The target is an LprI family lysozyme inhibitor protein from Pseudomonas aeruginosa.

Target sequence: MISMQLRAAVSGLLLALLAGQTVAASFDCSKASSFPETEICRDGYLSGLDEWLARSYKAALEVNPGQSDAVRQSQREWLATRNACTDQQCLDSTIGARIQALDQYVTAEKGKAASALAHAQLNKHQEAEAIRQRQTAERLATEEAARQAQIENQRQLAIICCR

Starting minibinder: NSSSSSSASSKEAKRRKKRLRKLLEKHFKQYGDDEMLKIFKKLLKIFPADEVLEIFMALLRLQ

Backbone model:
Amino acid sequence: MISMQLRAAVSGLLLALLAGQTVAASFDCSKASSFPETEICRDGYLSGLDEWLARSYKAALEVNPGQSDAVRQSQREWLATRNACTDQQCLDSTIGARIQALDQYVTAEKGKAASALAHAQLNKHQEAEAIRQRQTAERLATEEAARQAQIENQRQLAIICCR
Amino acid sequence: NSSSSSSASSKEAKRRKKRLRKLLEKHFKQYGDDEMLKIFKKLLKIFPADEVLEIFMALLRLQ
């Protein structure tokens, strides 16, 4: 009844709000002059892919700062490929493929970082446990030595008393 | 929101859905988010690729 109509209206409203959002291209569309730039700005789907690519590129630059120059060079080489496109299908497939390549790179770098962190934490835990075990063994040895010294002291006192 | 200017736009729409589905599959599998992948696959059956992409980009902007 009313809840079904409200859910349909909410779904339509969400789509309308999302459809009205300004798509953020990676470059200034007022300065677009080539076919690839003009087409990316004109076609909302291509603009959306370009925004996705820009986010993937930013993540790729940030995931390993020591390799950011290589990522920038790879992006320049990719842009030359994109700029050679002469139709929408070329732009669609070329932008999509670049998103995939950048995301795969980010995932691989995060996996390396996560693995390195896990190994470092495991090593620290193992070292801490070994230290704790050694300290416990040393404390127990010290307590046993003290107990033996007390027993010897009592024996000497008993000897003095009876001699 | 307007479709492509080409008379072959139905074939291009099918290609866009196929490419977008692959991109979304890889994205959500990267995070192990099978529930969102199922939702986006259903959205692709109902809505054009450009509308599904706009929904996805809105989610990315929230992160």
């Amino acid at each position: 009844m009313i809840s079904m109509q409200l859910r349909a209206a909410v779904s339509g409203l969400l789509l309308a709000l999302l459809a009205g959002q300004t798509v953020a291209a990676s470059f200034d569309c007022s300065k677009a002059s080539s076919f690839p730039e003009t087409e990316i700005c004109r076609d909302g789907y291509l603009s959306g892919l370009d925004e996705w690519l820009a986010r993937s590129y930013k993540a790729a630059l940030e995931v390993n700062p020591g390799q950011s120059d290589a990522v920038r060079q790879s992006q320049r080489e990719w842009l030359a490929t994109r700029n050679a496109c002469t139709d929408q299908q070329c732009l669609d497939s070329t932008i999509g493929a670049r998103i995939q390549a950048l995301d795969q790179y980010v995932t691989a770098e995060k996996g390396k970082a996560a693995s390195a962190l896990a190994h470092a934490q495991l090593n620290k835990h193992q070292e801490a446990e070994a230290i704790r075990q050694r300290q416990t063994a040393e404390r127990l040895a010290t307590e046993e030595a003290a107990r033996q010294a007390q027993i010897e002291n009592q024996r000497q006192l008993a000897i003095i008393c009876c001699r | 929101n307007s479709s492509s200017s080409s008379s072959a736009s139905s074939k291009e729409a099918k290609r866009r859905k196929k490419r977008l589905r692959k991109l979304l599959e890889k994205h959500f599998k990267q995070y192990g988010d099978d529930e969102m992948l199922k939702i986006f696959k259903k959205l692709l059956k109902i809505f054009p690729a450009d509308e599904v992409l706009e929904i996805f980009m809105a989610l990315l902007r929230l992160q």

All structures and binding outcomes described here come from computation, and none has been measured.

The first design puts asparagine in place of the binder's Arg19 and glutamate in place of Leu23, both on helix 1. Arg19 forms a salt bridge with the target's Asp92, while Leu23 lies against the target's Trp52 and Gly96. The calculation strongly disfavors the pair and finds no reliable binding pose. A carboxylate is probably costly to bury against a tryptophan ring, though the swaps cannot be separated here.

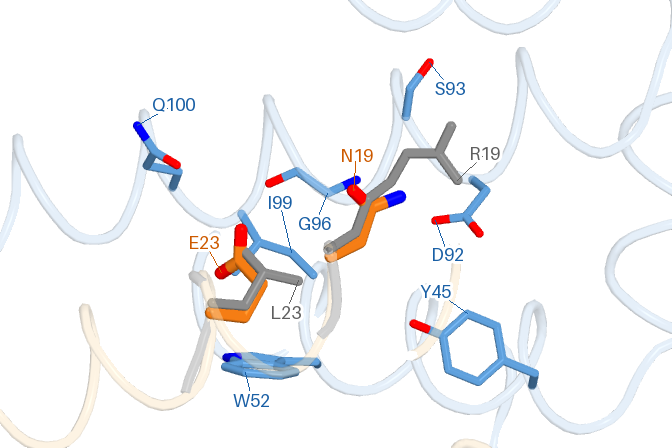
Glu23 and Asn19, overlaid on the starting pose near target Trp52, Asp92 and Gly96, with old side chains gray, new ones orange and target residues blue. Dashes in these pictures mark polar contacts in a single prediction; the text goes by what most predictions agree on, which may be fewer bonds.

On helix 3, tyrosines go in place of Met57, which rests on the target's Glu51 and Trp52, and Arg61, which pairs with Glu51. Computed binding goes down sharply, and the binder's placement becomes uncertain. Two rings a helical turn apart may crowd the surface, and the salt bridge is forfeited too.

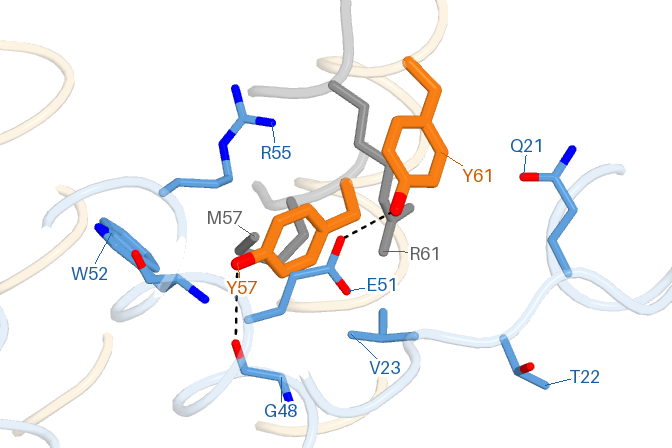
Tyrosines at binder positions 57 and 61, with target Glu51, Trp52 and Arg55.

Next comes phenylalanine in place of Leu24, another binder residue touching the target's Trp52. This is expected to be a much weaker binder, with no dependable pose. The swap keeps the site hydrophobic, so the trouble is probably the size or shape of the ring.

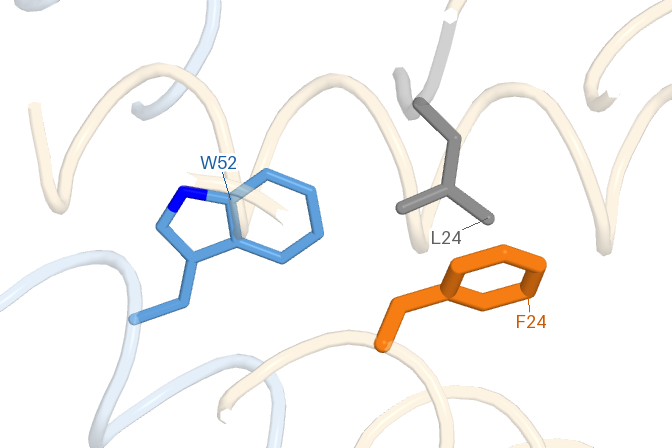
Phenylalanine in place of Leu24, overlaid on the starting pose beside target Trp52.

Serine in place of Arg19 removes the binder side chain that reaches the target's Asp92. Predicted binding is essentially unchanged, and the starting design remains the current lead. Ser19 only grazes Asp92, while small shifts bring Leu23 against the target's Gln100 and take Leu60 off Trp52. This salt bridge appears dispensable, which makes Glu23 the likelier problem in the first design.

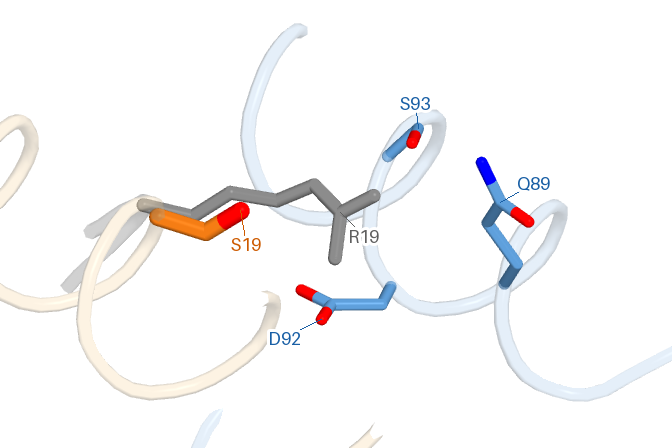
Serine in place of Arg19, with target Gln89, Asp92 and Ser93.

Back at the binder's contact with target Trp52, aspartate goes in place of Leu24. The swap is predicted to impair binding severely, and no convincing complex emerges. Taken with the phenylalanine result, this suggests the site needs both the hydrophobicity and the shape of leucine.

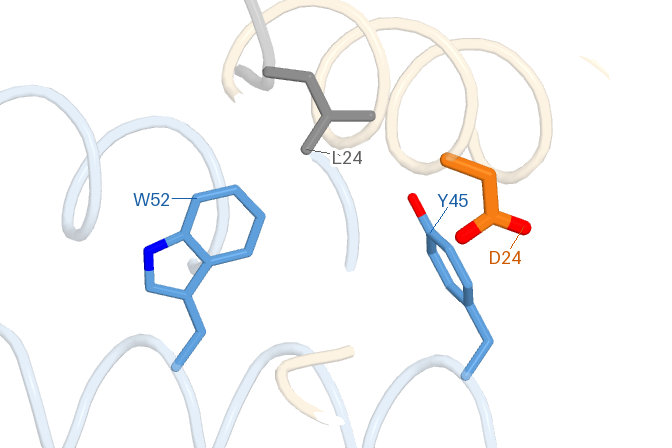
Aspartate in place of Leu24, overlaid on the starting pose near target Tyr45 and Trp52.

The next design has isoleucine in place of Glu54, which has no lasting target contact, and asparagine in place of Arg61, the partner of the target's Glu51. The calculation has no real preference, so neither swap is kept. Ile54 just brushes the target's Leu17 and Gln21, and Asn61 hydrogen bonds to Glu51 and Arg55. A neutral amide can apparently stand in for the salt bridge, at least alongside Ile54.

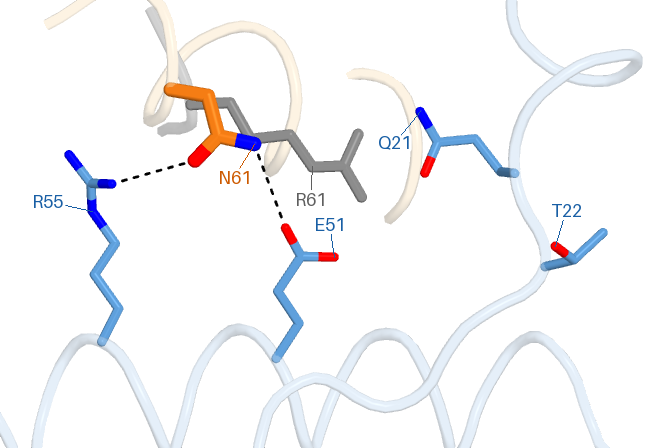
Asparagine in place of Arg61, with target Glu51 and Arg55.

Phenylalanine in place of Lys26 changes a helix 1 residue that leans on the target's Gln100. Computed binding falls a long way. The binder adopts a different pose, with Phe26 against the target's Asp103 and Gln104. This polar patch probably suits a flexible, hydrogen-bonding side chain better than an aromatic ring.

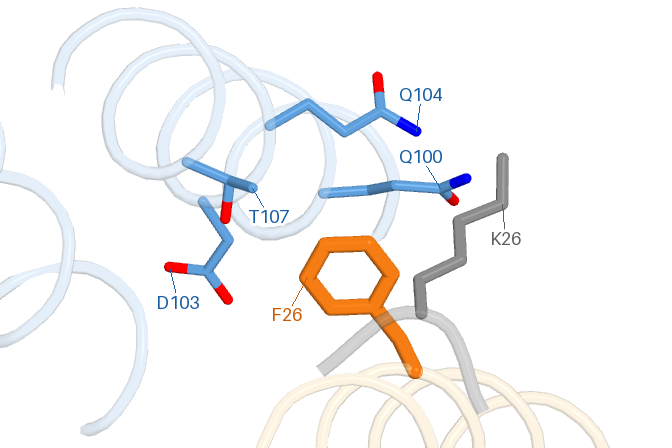
Phenylalanine in place of Lys26, with target Gln100, Asp103 and Gln104.

Another design puts alanine in place of Lys26 and valine in place of His27, which contact the target's Gln100 and Trp52 respectively. It is heavily disfavored by the calculation and has no well-defined pose. Both new side chains may be too short to reach their partners, and valine is a poor helix former, but either swap could be responsible.

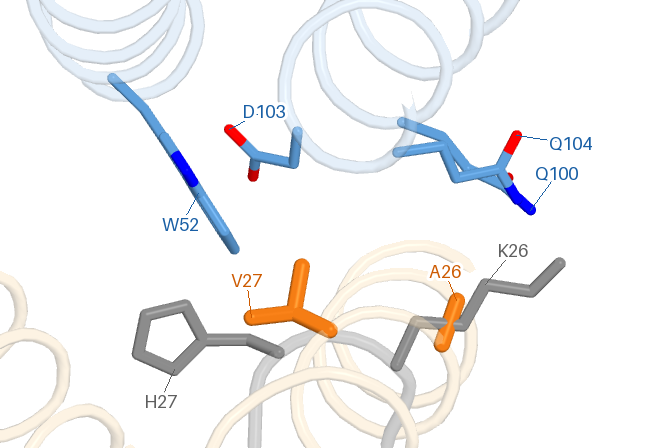
Ala26 and Val27 of the binder, with target Trp52 and Gln100.

Leucine in place of Arg19, by the target's Asp92, comes with alanine in place of Leu53, which nestles among the target's Tyr45, Gly48, Leu49 and Trp52. A far weaker binder is expected, and the model cannot place it reliably. Since position 19 tolerates serine, the likelier cause is the hollow left by shortening Leu53, although Leu19 is untested alone.

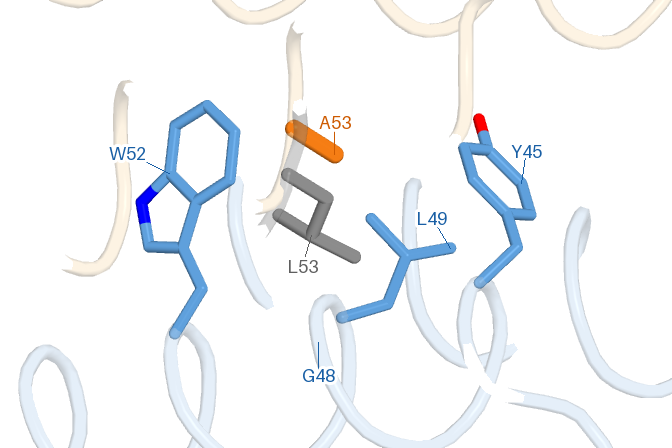
Alanine in place of Leu53, with target Tyr45, Gly48, Leu49 and Trp52.

Tryptophan in place of Asp50 alters a helix 3 residue lying against the target's Tyr45. The swap is predicted to improve binding, and this design becomes the current lead. Trp50 has the same partner, but an indole presumably offers the tyrosine ring much more nonpolar surface than a small carboxylate does.

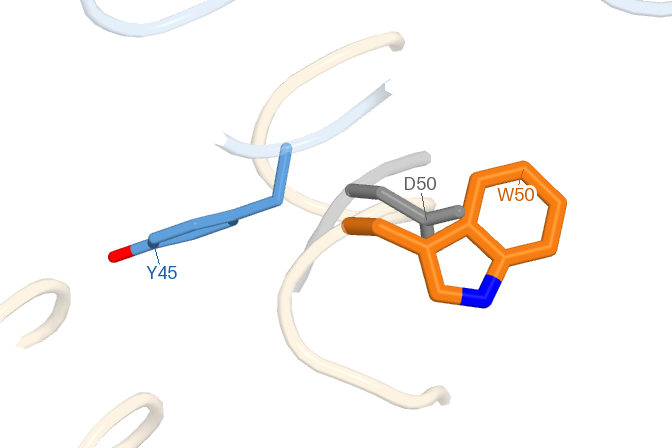
Tryptophan in place of Asp50, beside target Tyr45.

With Trp50 retained, valines go in place of Phe47, a loop residue with no persistent target contact, and Leu60, which now sits against the target's Arg55 and hydrogen bonds to it through the backbone. Computed binding goes up, and both swaps join the current lead. Val60 still touches Arg55, without the hydrogen bond, and Val47 stays clear of the target. The contacts do not explain the gain, and neither swap can be credited alone.

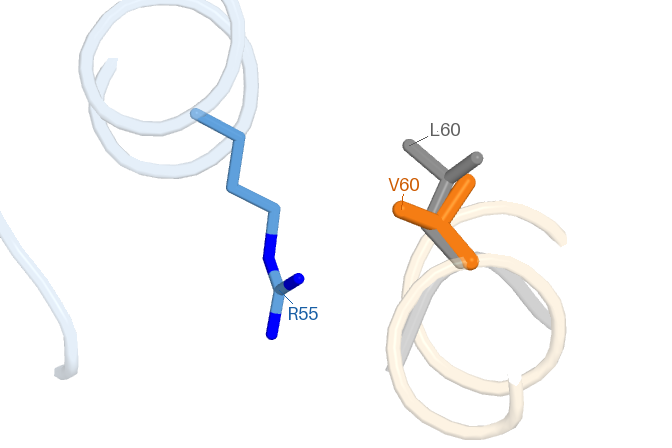
Valine in place of Leu60 beside target Arg55, with the previous binder overlaid on the new pose.

Then methionine goes in place of Arg61, which pairs with the target's Glu51 but also lies near the like charge of Arg55. The calculation strongly disfavors the swap and settles on no clear pose. Unlike arginine or asparagine, methionine offers these charged residues no good hydrogen bonds, so the position seems to need a suitable polar group more than a charge.

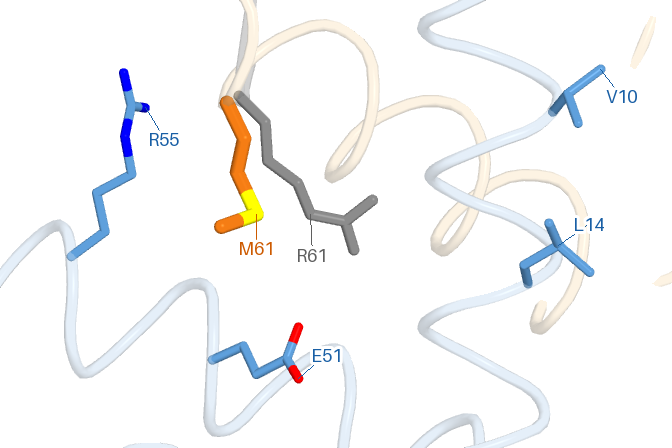
Methionine in place of Arg61, with target Glu51 and Arg55.

Arginine in place of Leu20 changes a helix 1 residue that now contacts the target's Tyr45. Predicted binding drops steeply, and the pose is no longer trustworthy. The long, charged side chain probably fits badly where leucine covers the ring.

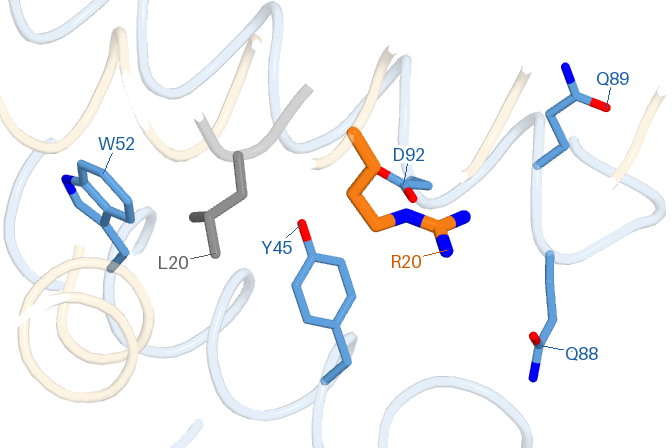
Arginine in place of Leu20, overlaid on the current lead's pose near target Tyr45 and Trp52.

The following design has threonine in place of Arg19, by now only resting on the target's Asp92 and Ser93, and leucine in place of Met57, on Glu51 and Trp52. It is expected to be a stronger binder and takes over as the current lead. Thr19 hardly reaches the target, skimming Tyr45, while Leu57 adds Gly48 to its contacts and the binder's Arg16 settles against Gln88 and Asp92. Leucine may fill the space over the glycine more snugly, though the gain belongs to the pair.

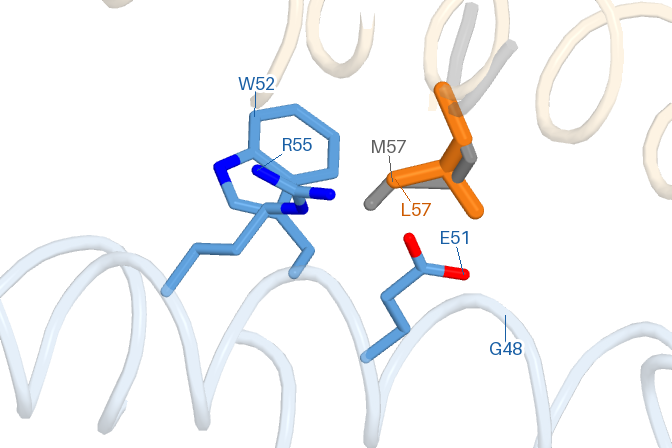
Leucine in place of Met57, with target Gly48, Glu51 and Trp52.

Glycine in place of Ser3, in a loop with no regular target contact, accompanies glutamine in place of Lys26, now hydrogen bonded to the target's Gln100. Computed binding holds about level, and the current lead stays. Gln26 hydrogen bonds to the Gln100 backbone and to Gln104, but the binder's Leu20 and His27 lose their contacts with Tyr45 and Trp52. Those gains and losses may cancel.

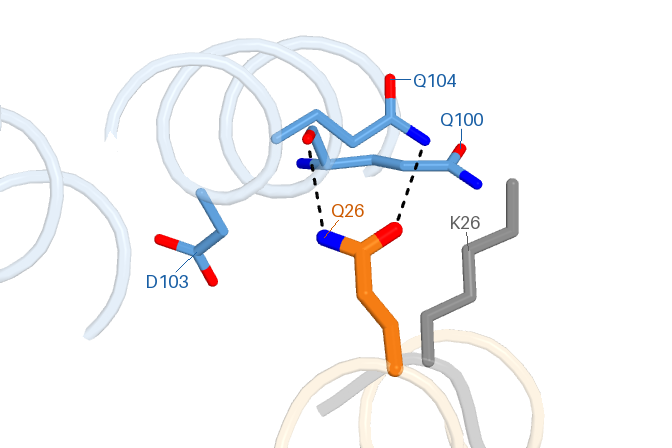
Glutamine in place of Lys26, with target Gln100, Asp103 and Gln104.

Glycine in place of Ser3 is then tried alone, at that same unengaged loop position. The calculation is indifferent, and the swap is not kept. Gly3 makes no lasting contact either, which suggests that Gln26 was also roughly neutral.

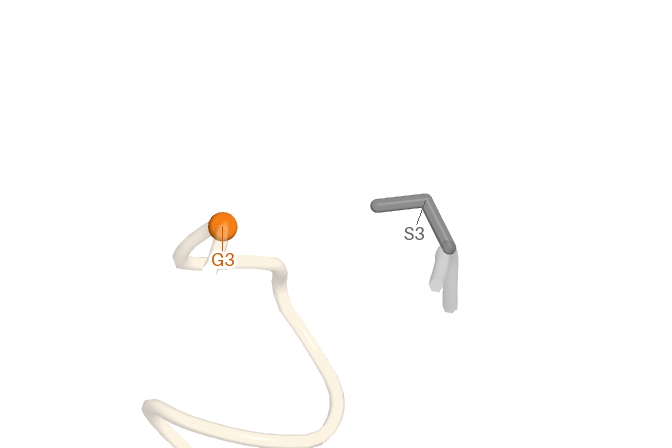
Glycine in place of Ser3, with the previous binder overlaid on the new pose and no target residue near enough to draw.

The best design overall carries Thr19, Val47, Trp50, Leu57 and Val60. It is predicted to bind far better than the starting design, with a confidently modelled interface.

Final sequence: NSSSSSSASSKEAKRRKKTLRKLLEKHFKQYGDDEMLKIFKKLLKIVPAWEVLEIFLALVRLQ

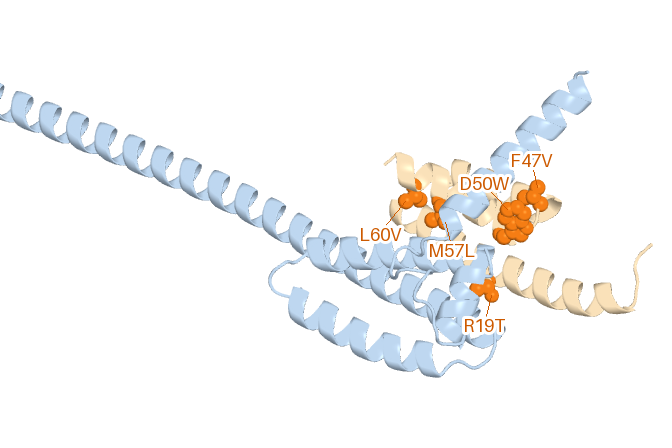
The final complex, with the target pale blue, the binder pale orange and the changed side chains as orange spheres.

The predictions favor a binder that covers the target's Tyr45 and Trp52 with well-fitted nonpolar side chains. Leucines at binder positions 20, 23, 24, 53 and 57 provide that cover, together with His27, Phe56 and a large aromatic, tryptophan, at 50. Designs that put a charge at 20, 23 or 24, a ring at 24 or 57, or a short side chain at 27 or 53 are all strongly disfavored, though several contain a second swap.

Around this core, the calculation prefers polar partners: lysine or glutamine at 26 for the target's Gln100, and arginine or asparagine at 61 for Glu51. Phenylalanine at 26 and methionine at 61 are swaps to avoid. The binder's Arg16 bridges to Asp43 and Asp92, and Gln30 hydrogen bonds to Thr107, though neither is varied. Position 19 needs no salt bridge and accepts a small hydroxyl side chain, while valine at 60 is enough to lie against the target's Arg55.